The target is a DUF4180 domain-containing protein from Alphaproteobacteria, and the sequence used here may be only one domain of it. "DUF" marks a domain of unknown function.

Target sequence: MTHLETLHDTPVLVFEAEGPKLDEHSVNDVLSEAWSADATWLAIPLERLAPGFLDLKTRMAGEVIQKFTNYRVGVAFVGDVTPWTGASTSLRDFVRESNRGRAVWFVLDRAEFEARLADTCASAT

The binder is a nanobody, a single antibody domain of 117 residues that reaches its target mostly through three loops, CDR1, CDR2 and CDR3. Residues are numbered straight along each chain, not by an antibody scheme.

Starting binder sequence: QVQLVESGGGLVQAGDSLRLSCAASGRYFRIDAMGWFRQAPGKERERVASIDGADGTTDYADSVKGRFTISRDNAKRTLYLQMNTLKPEDTAVYYCAARLLLEPSYWGQGTQVTVSS

The site combines several surfaces of the target. Helices supply N28, S32, A34, W35, S36, K67, N70 and Y71. Strands add W41 and G74, and loops add D38, A39, T40, R72, V73, R102 and A103. It therefore offers aromatic surface at W35, W41 and Y71, positive charge at K67, R72 and R102, and a negative charge at D38.

Nobody has measured binding here: every structure, contact and outcome below was computed by a prediction model. Each mutant is compared with the reference, meaning the best design so far, which at first is the starting binder.

### D59T, R99F and S105I

Carrying D59T in CDR2 plus R99F and S105I in CDR3, the binder was predicted to bind worse than the reference. The edits removed a negative charge, removed a positive charge and swapped a small polar residue for a larger nonpolar one. Neither the reference nor the mutant had a trustworthy modelled pose, so contacts cannot explain the drop. The reference stayed unchanged.

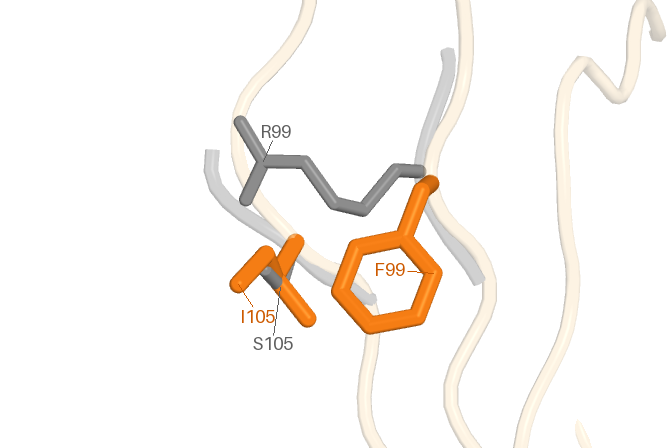
Close-up of R99F and S105I, with old side chains in gray and new ones in orange; target residues would be blue, but none is close enough to be drawn. In every panel, a dashed line is a polar contact in that particular model; only those that persist from model to model count as bonds in the text.

### I51V, A54V and E103W

For the mutant with I51V and A54V in CDR2 and E103W in CDR3, the predicted affinity declined. The first edit trimmed a nonpolar side chain, the second enlarged one, and the third exchanged a negative charge for a large aromatic ring. Again, neither design was placed reliably on the target, so the cause stays open. The starting binder remained the reference.

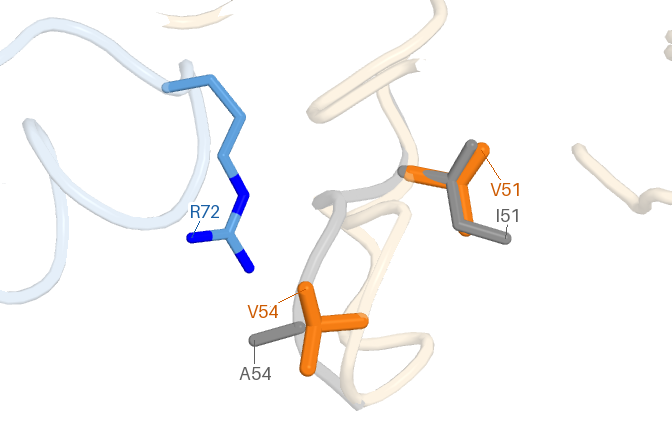
Close-up of I51V and A54V, with the target's R72 drawn.

### I51M and S105G

With I51M in CDR2 and S105G in CDR3, the interface was likely better than that of the reference. Contacts could now be read: M51 lightly touched the target's Y71, and G105 came just within reach of the target's D38. Both touches are slight, so they hardly account for the gain, and the two edits were not separated. Both were carried forward into a new reference.

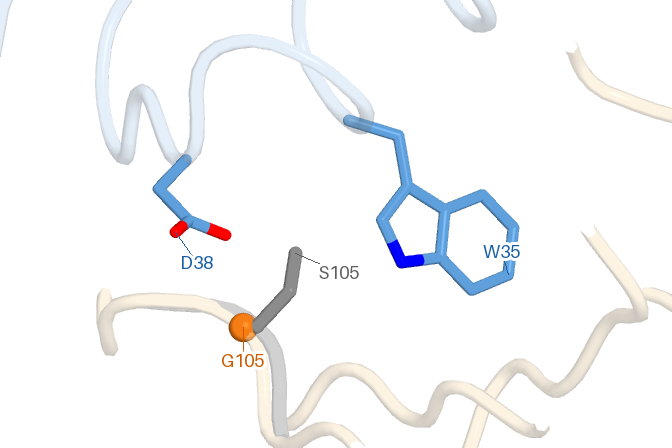
Close-up of S105G, with the target's W35 and D38 drawn.

### A33Y, D52T and R99Y

Carrying A33Y in CDR1, D52T in CDR2 and R99Y in CDR3, the binder was predicted to bind far worse than the reference. There, A33 packed against the target's Y71. D52 hydrogen-bonded to the target's N70 and, through its backbone, to Y71. R99 lay against the target's W35 and R72, and its side chain hydrogen-bonded to the backbone of A39 and Y71. The mutant had no reliable pose in which to find replacements. Two charged residues became uncharged, which may have contributed. The reference stayed.

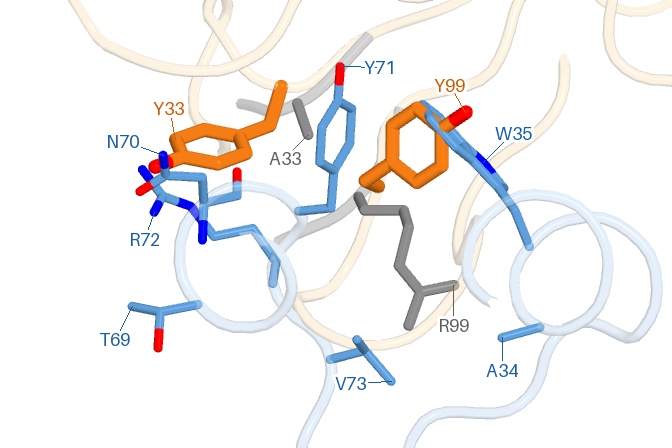
Close-up of A33Y and R99Y, the mutant laid onto the earlier design's pose, with target residues including W35, Y71 and R72 drawn.

### D52E, G53I and A54E

For the mutant with D52E, G53I and A54E, three neighbors in CDR2, the predicted affinity declined sharply. In the reference, D52 bonded to the target's N70 and Y71, the backbone of G53 hydrogen-bonded to N70 and R72, and A54 packed against N70. None of this could be recovered with confidence in the mutant. All three edits added bulk to a stretch in close contact with the target, a plausible reason for the loss. The reference stayed.

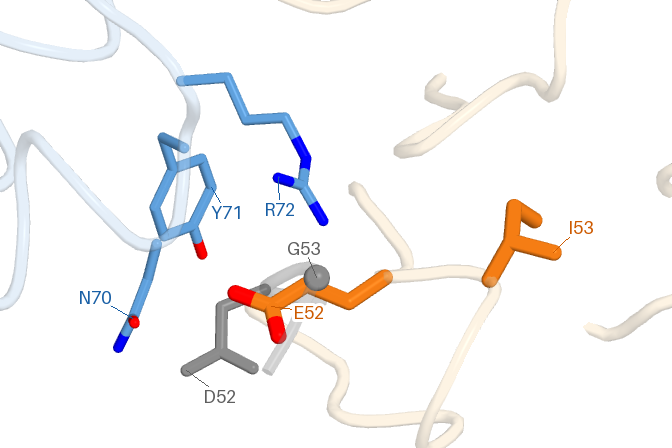
Close-up of D52E and G53I, with the target's N70, Y71 and R72 drawn.

### G35N, A54R and G105D

With G35N in CDR1, A54R in CDR2 and G105D in CDR3, the interface was likely far worse than that of the reference. The original residues were all small: G35 lay close to the target's W35, A54 packed against N70, and G105 sat near D38. The mutant lacked a dependable pose. Larger side chains may have crowded these places, though the trial cannot say which mattered most. The reference stayed.

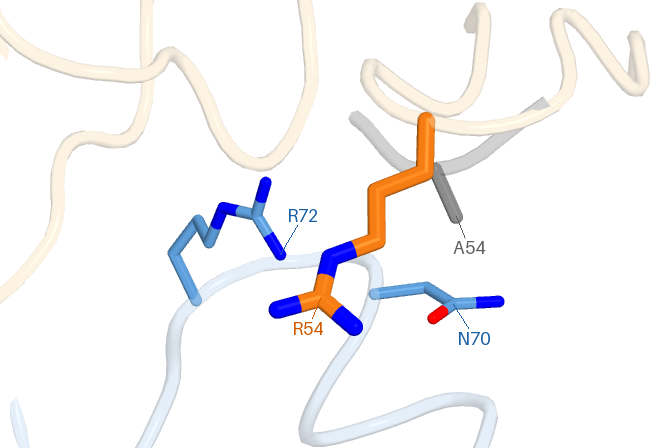
Close-up of A54R, the mutant laid onto the earlier design's pose, with the target's N70 and R72 drawn.

### S50W, D59H and R99F

Carrying S50W and D59H in CDR2 and R99F in CDR3, the binder was predicted to bind far worse than the reference. S50 had hydrogen-bonded to and packed against the target's Y71, D59 had hydrogen-bonded to N28, and R99 had reached W35, R72 and the backbone of A39 and Y71. The mutant's placement was too uncertain to show what replaced them. Phenylalanine's side chain cannot make arginine's hydrogen bonds, so R99F may have been part of the problem. The reference stayed.

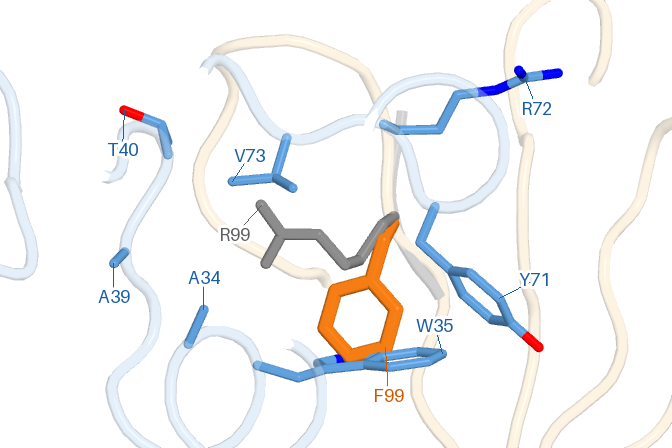
Close-up of R99F, the mutant laid onto the earlier design's pose, with target residues including W35, A39, Y71 and R72 drawn.

### D52E, L101S and L102D

For the mutant with D52E in CDR2 plus L101S and L102D in CDR3, the predicted affinity declined sharply. The reference used D52 against the target's N70 and Y71, L101 against R72, and L102 against W41. No reliable pose survived the edits. Two nonpolar residues became polar or charged, which probably suits the surface of W41 poorly, but D52E changed at the same time. The reference stayed.

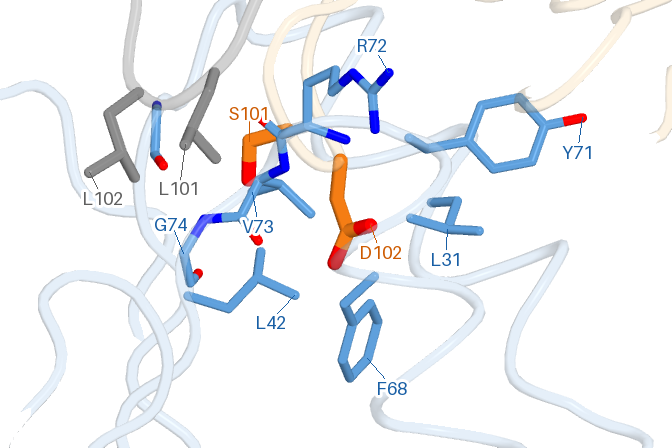
Close-up of L101S and L102D, the mutant laid onto the earlier design's pose, with target residues including T40, Y71, R72 and V73 drawn.

### G53N and L100Y

With G53N in CDR2 and L100Y in CDR3, the interface was likely far worse than that of the reference. G53 had used its backbone to hydrogen-bond with the target's N70 and R72, while L100 only brushed R72. Neither contact could be confirmed in the mutant. Asparagine adds a side chain where glycine has none, which may disturb that close backbone pairing, though L100Y could also have contributed. The reference stayed.

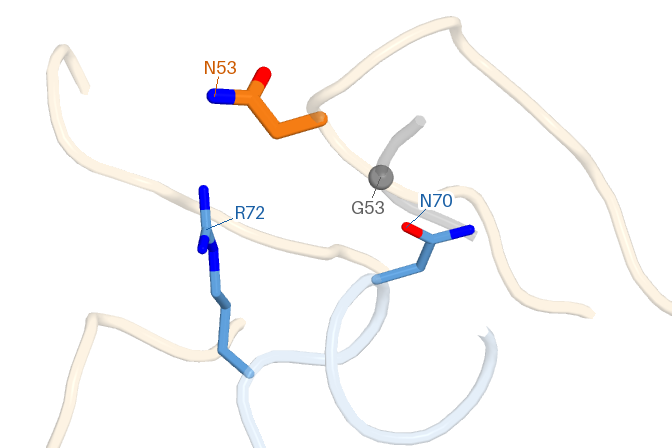
Close-up of G53N, with the target's N70 and R72 drawn.

### L100R, L102H and E103K

Carrying L100R, L102H and E103K, all in CDR3, the binder was predicted to bind worse than the reference. L102 had packed against the target's W41, while L100 and E103 made only slight contact with R72 and T40. The mutant had no pose firm enough to compare. Exchanging nonpolar L102 for a more polar histidine may have weakened the fit to W41, but the added positive charges cannot be ruled out. The reference stayed.

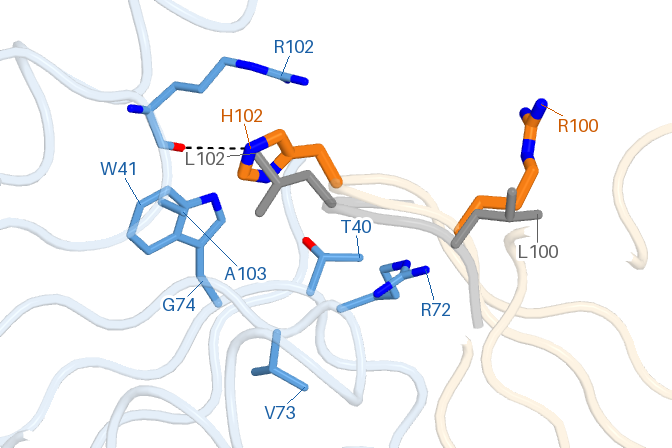
Close-up of L100R and L102H, with target residues including W41, R72 and R102 drawn.

### M34I, E103T and G105H

For the mutant with M34I in CDR1 plus E103T and G105H in CDR3, the predicted affinity declined sharply. In the reference these residues only grazed the target, M34 at W35, E103 at T40 and G105 at D38. The mutant was not confidently placed. Such light contacts do not explain so large a drop. The reference stayed.

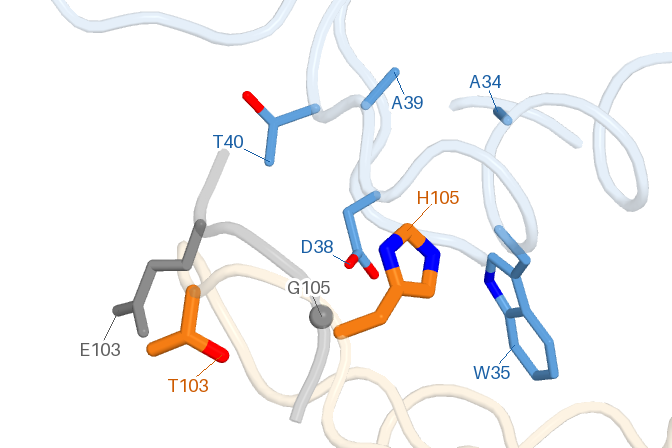
Close-up of E103T and G105H, with target residues including W35, D38 and T40 drawn.

### I31T, G35S and P104T

With I31T and G35S in CDR1 and P104T in CDR3, the interface was likely about equal to that of the reference. T31 kept the backbone hydrogen bond to the target's R72, S35 packed more firmly against W35, and T104 touched P11 as well as T40. Elsewhere, R99 lost its bond to the backbone of Y71, and W107 no longer packed against W35. These gains and losses may have roughly offset each other. The edits were not carried forward.

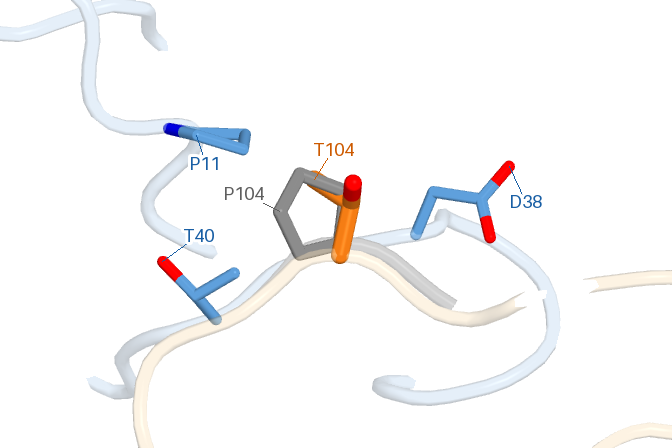
Close-up of P104T, with the target's P11, D38 and T40 drawn.

### Y28T, L101F and P104R

Carrying Y28T in CDR1 plus L101F and P104R in CDR3, the binder was predicted to bind better than the reference. Position 28 had no steady target contact before or after. Position 101 shifted from the target's R72 to R102 and A103, and position 104 moved from T40 to P11. Phenylalanine's broader nonpolar surface may have helped, but the trial does not isolate it. All three edits joined the reference.

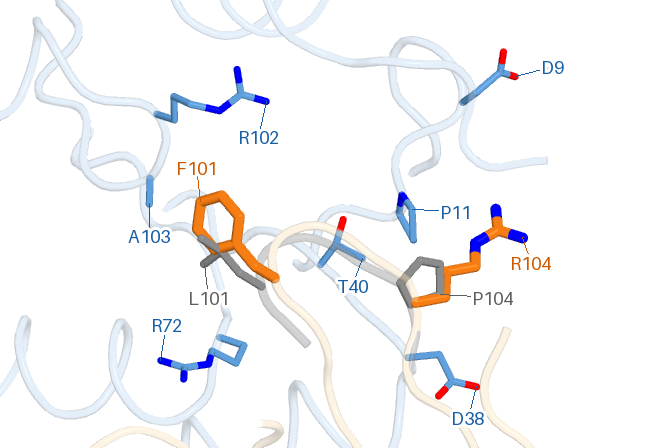
Close-up of L101F and P104R, with target residues including P11, T40, R102 and A103 drawn.

### T57S and L100F

For the mutant with T57S in CDR2 and L100F in CDR3, the predicted affinity held about steady. S57 still grazed the target's Y71, and F100 still grazed R72. The binder's D32 gained a salt bridge with R72, yet no clear benefit followed, and the contacts do not say why. The reference stayed without these edits.

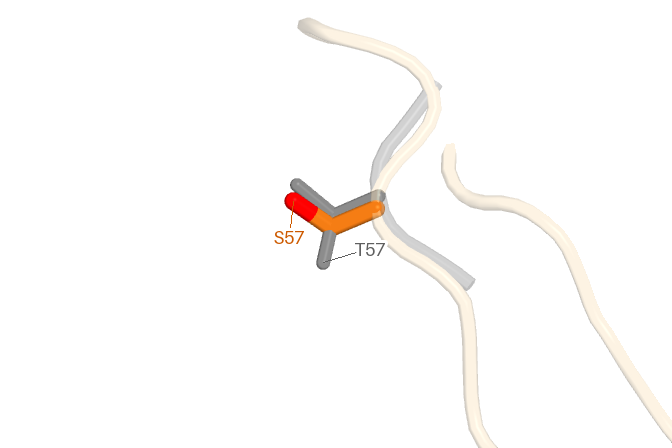
Close-up of T57S, with no target residue close enough to be drawn.

### A33L, L100G and G105A

With A33L in CDR1 plus L100G and G105A in CDR3, the interface was likely far better than that of the reference. L33 covered the target's W35, Y71 and R72, where A33 had reached only Y71. A105 packed against W35 and made a backbone hydrogen bond to D38, while G100 still only brushed R72. D52 lost its contacts with N70. Leucine's larger nonpolar side chain probably suits this partly aromatic patch, but the three edits share the credit. All were carried forward.

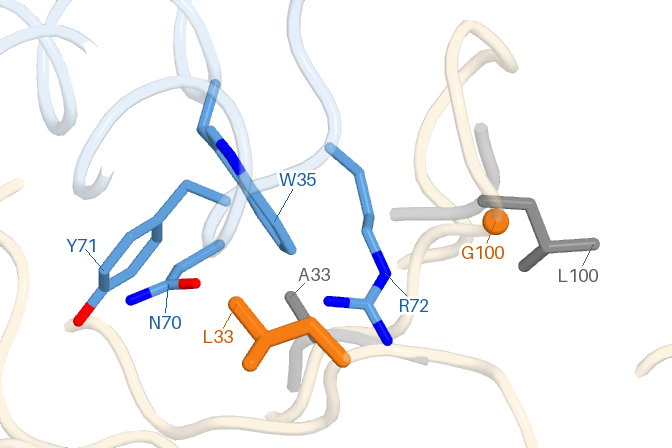
Close-up of A33L and L100G, with the target's W35, N70, Y71 and R72 drawn.

### D59E, G100S and L102D

Carrying D59E in CDR2 plus G100S and L102D in CDR3, the binder was predicted to bind far worse than the reference. D59 had formed a salt bridge with the target's K67 and a hydrogen bond to Y71. L102 had packed against W41 and V73 and paired backbone to backbone with R72. The mutant had no trustworthy pose. A charge in place of nonpolar L102 is a likely contributor, though not an isolated one. The reference stayed.

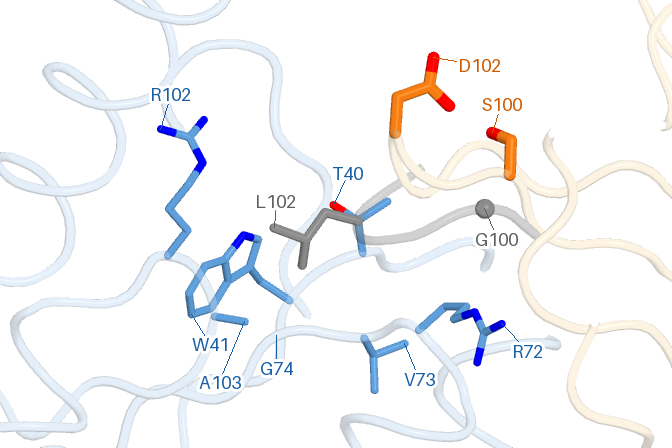
Close-up of G100S and L102D, the mutant laid onto the earlier design's pose, with target residues including W41, R72 and V73 drawn.

### The best design

The best design overall was the reference set by A33L, L100G and G105A. Relative to the start it carries Y28T, A33L, I51M, L100G, L101F, P104R and S105A, and its predicted binding is far better.

Best binder sequence: QVQLVESGGGLVQAGDSLRLSCAASGRTFRIDLMGWFRQAPGKERERVASMDGADGTTDYADSVKGRFTISRDNAKRTLYLQMNTLKPEDTAVYYCAARGFLERAYWGQGTQVTVSS

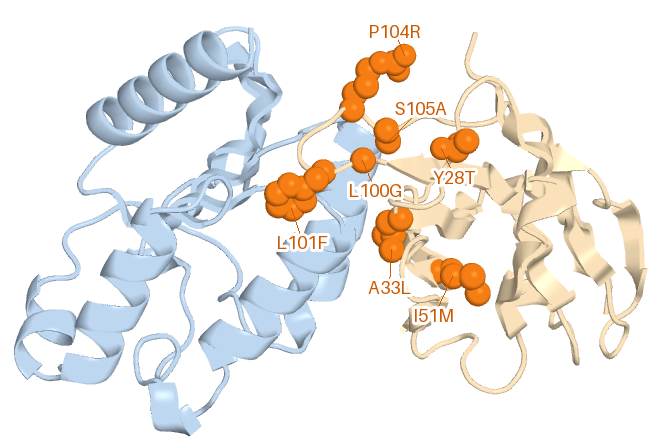
The whole complex, with the target in pale blue, the binder in pale orange and the side chains that differ from the start as orange spheres.

### What this target wants from a binder

The predictions favor a nonpolar core with charged contacts around it. In the best model, L33, R99 and A105 gather on the target's W35, F101 packs against R72 and A103, and L102 covers W41 and V73. Position 102 should stay nonpolar: aspartate and histidine both appeared only in losing mutants.

Around that core, D52 pairs with R72, D59 with K67, and R99 with D38. Aspartate looks best at 52 and 59, since even glutamate, with the same charge, appeared only in losing sets. Arginine looks best at 99, where phenylalanine and tyrosine fared poorly.

Small residues seem to suit the tight spots: glycine at 53, alanine at 54, and glycine or alanine at 105. Position 100 touches the target only lightly; glycine was in the best set and phenylalanine in a neutral one, so its preference is unclear.

The main things to avoid are bulk at 53 and 54, polar or charged residues at 102, and loss of the charges at 52, 59 and 99. Every edit was tried in company, so these are leanings, not proven rules for single positions.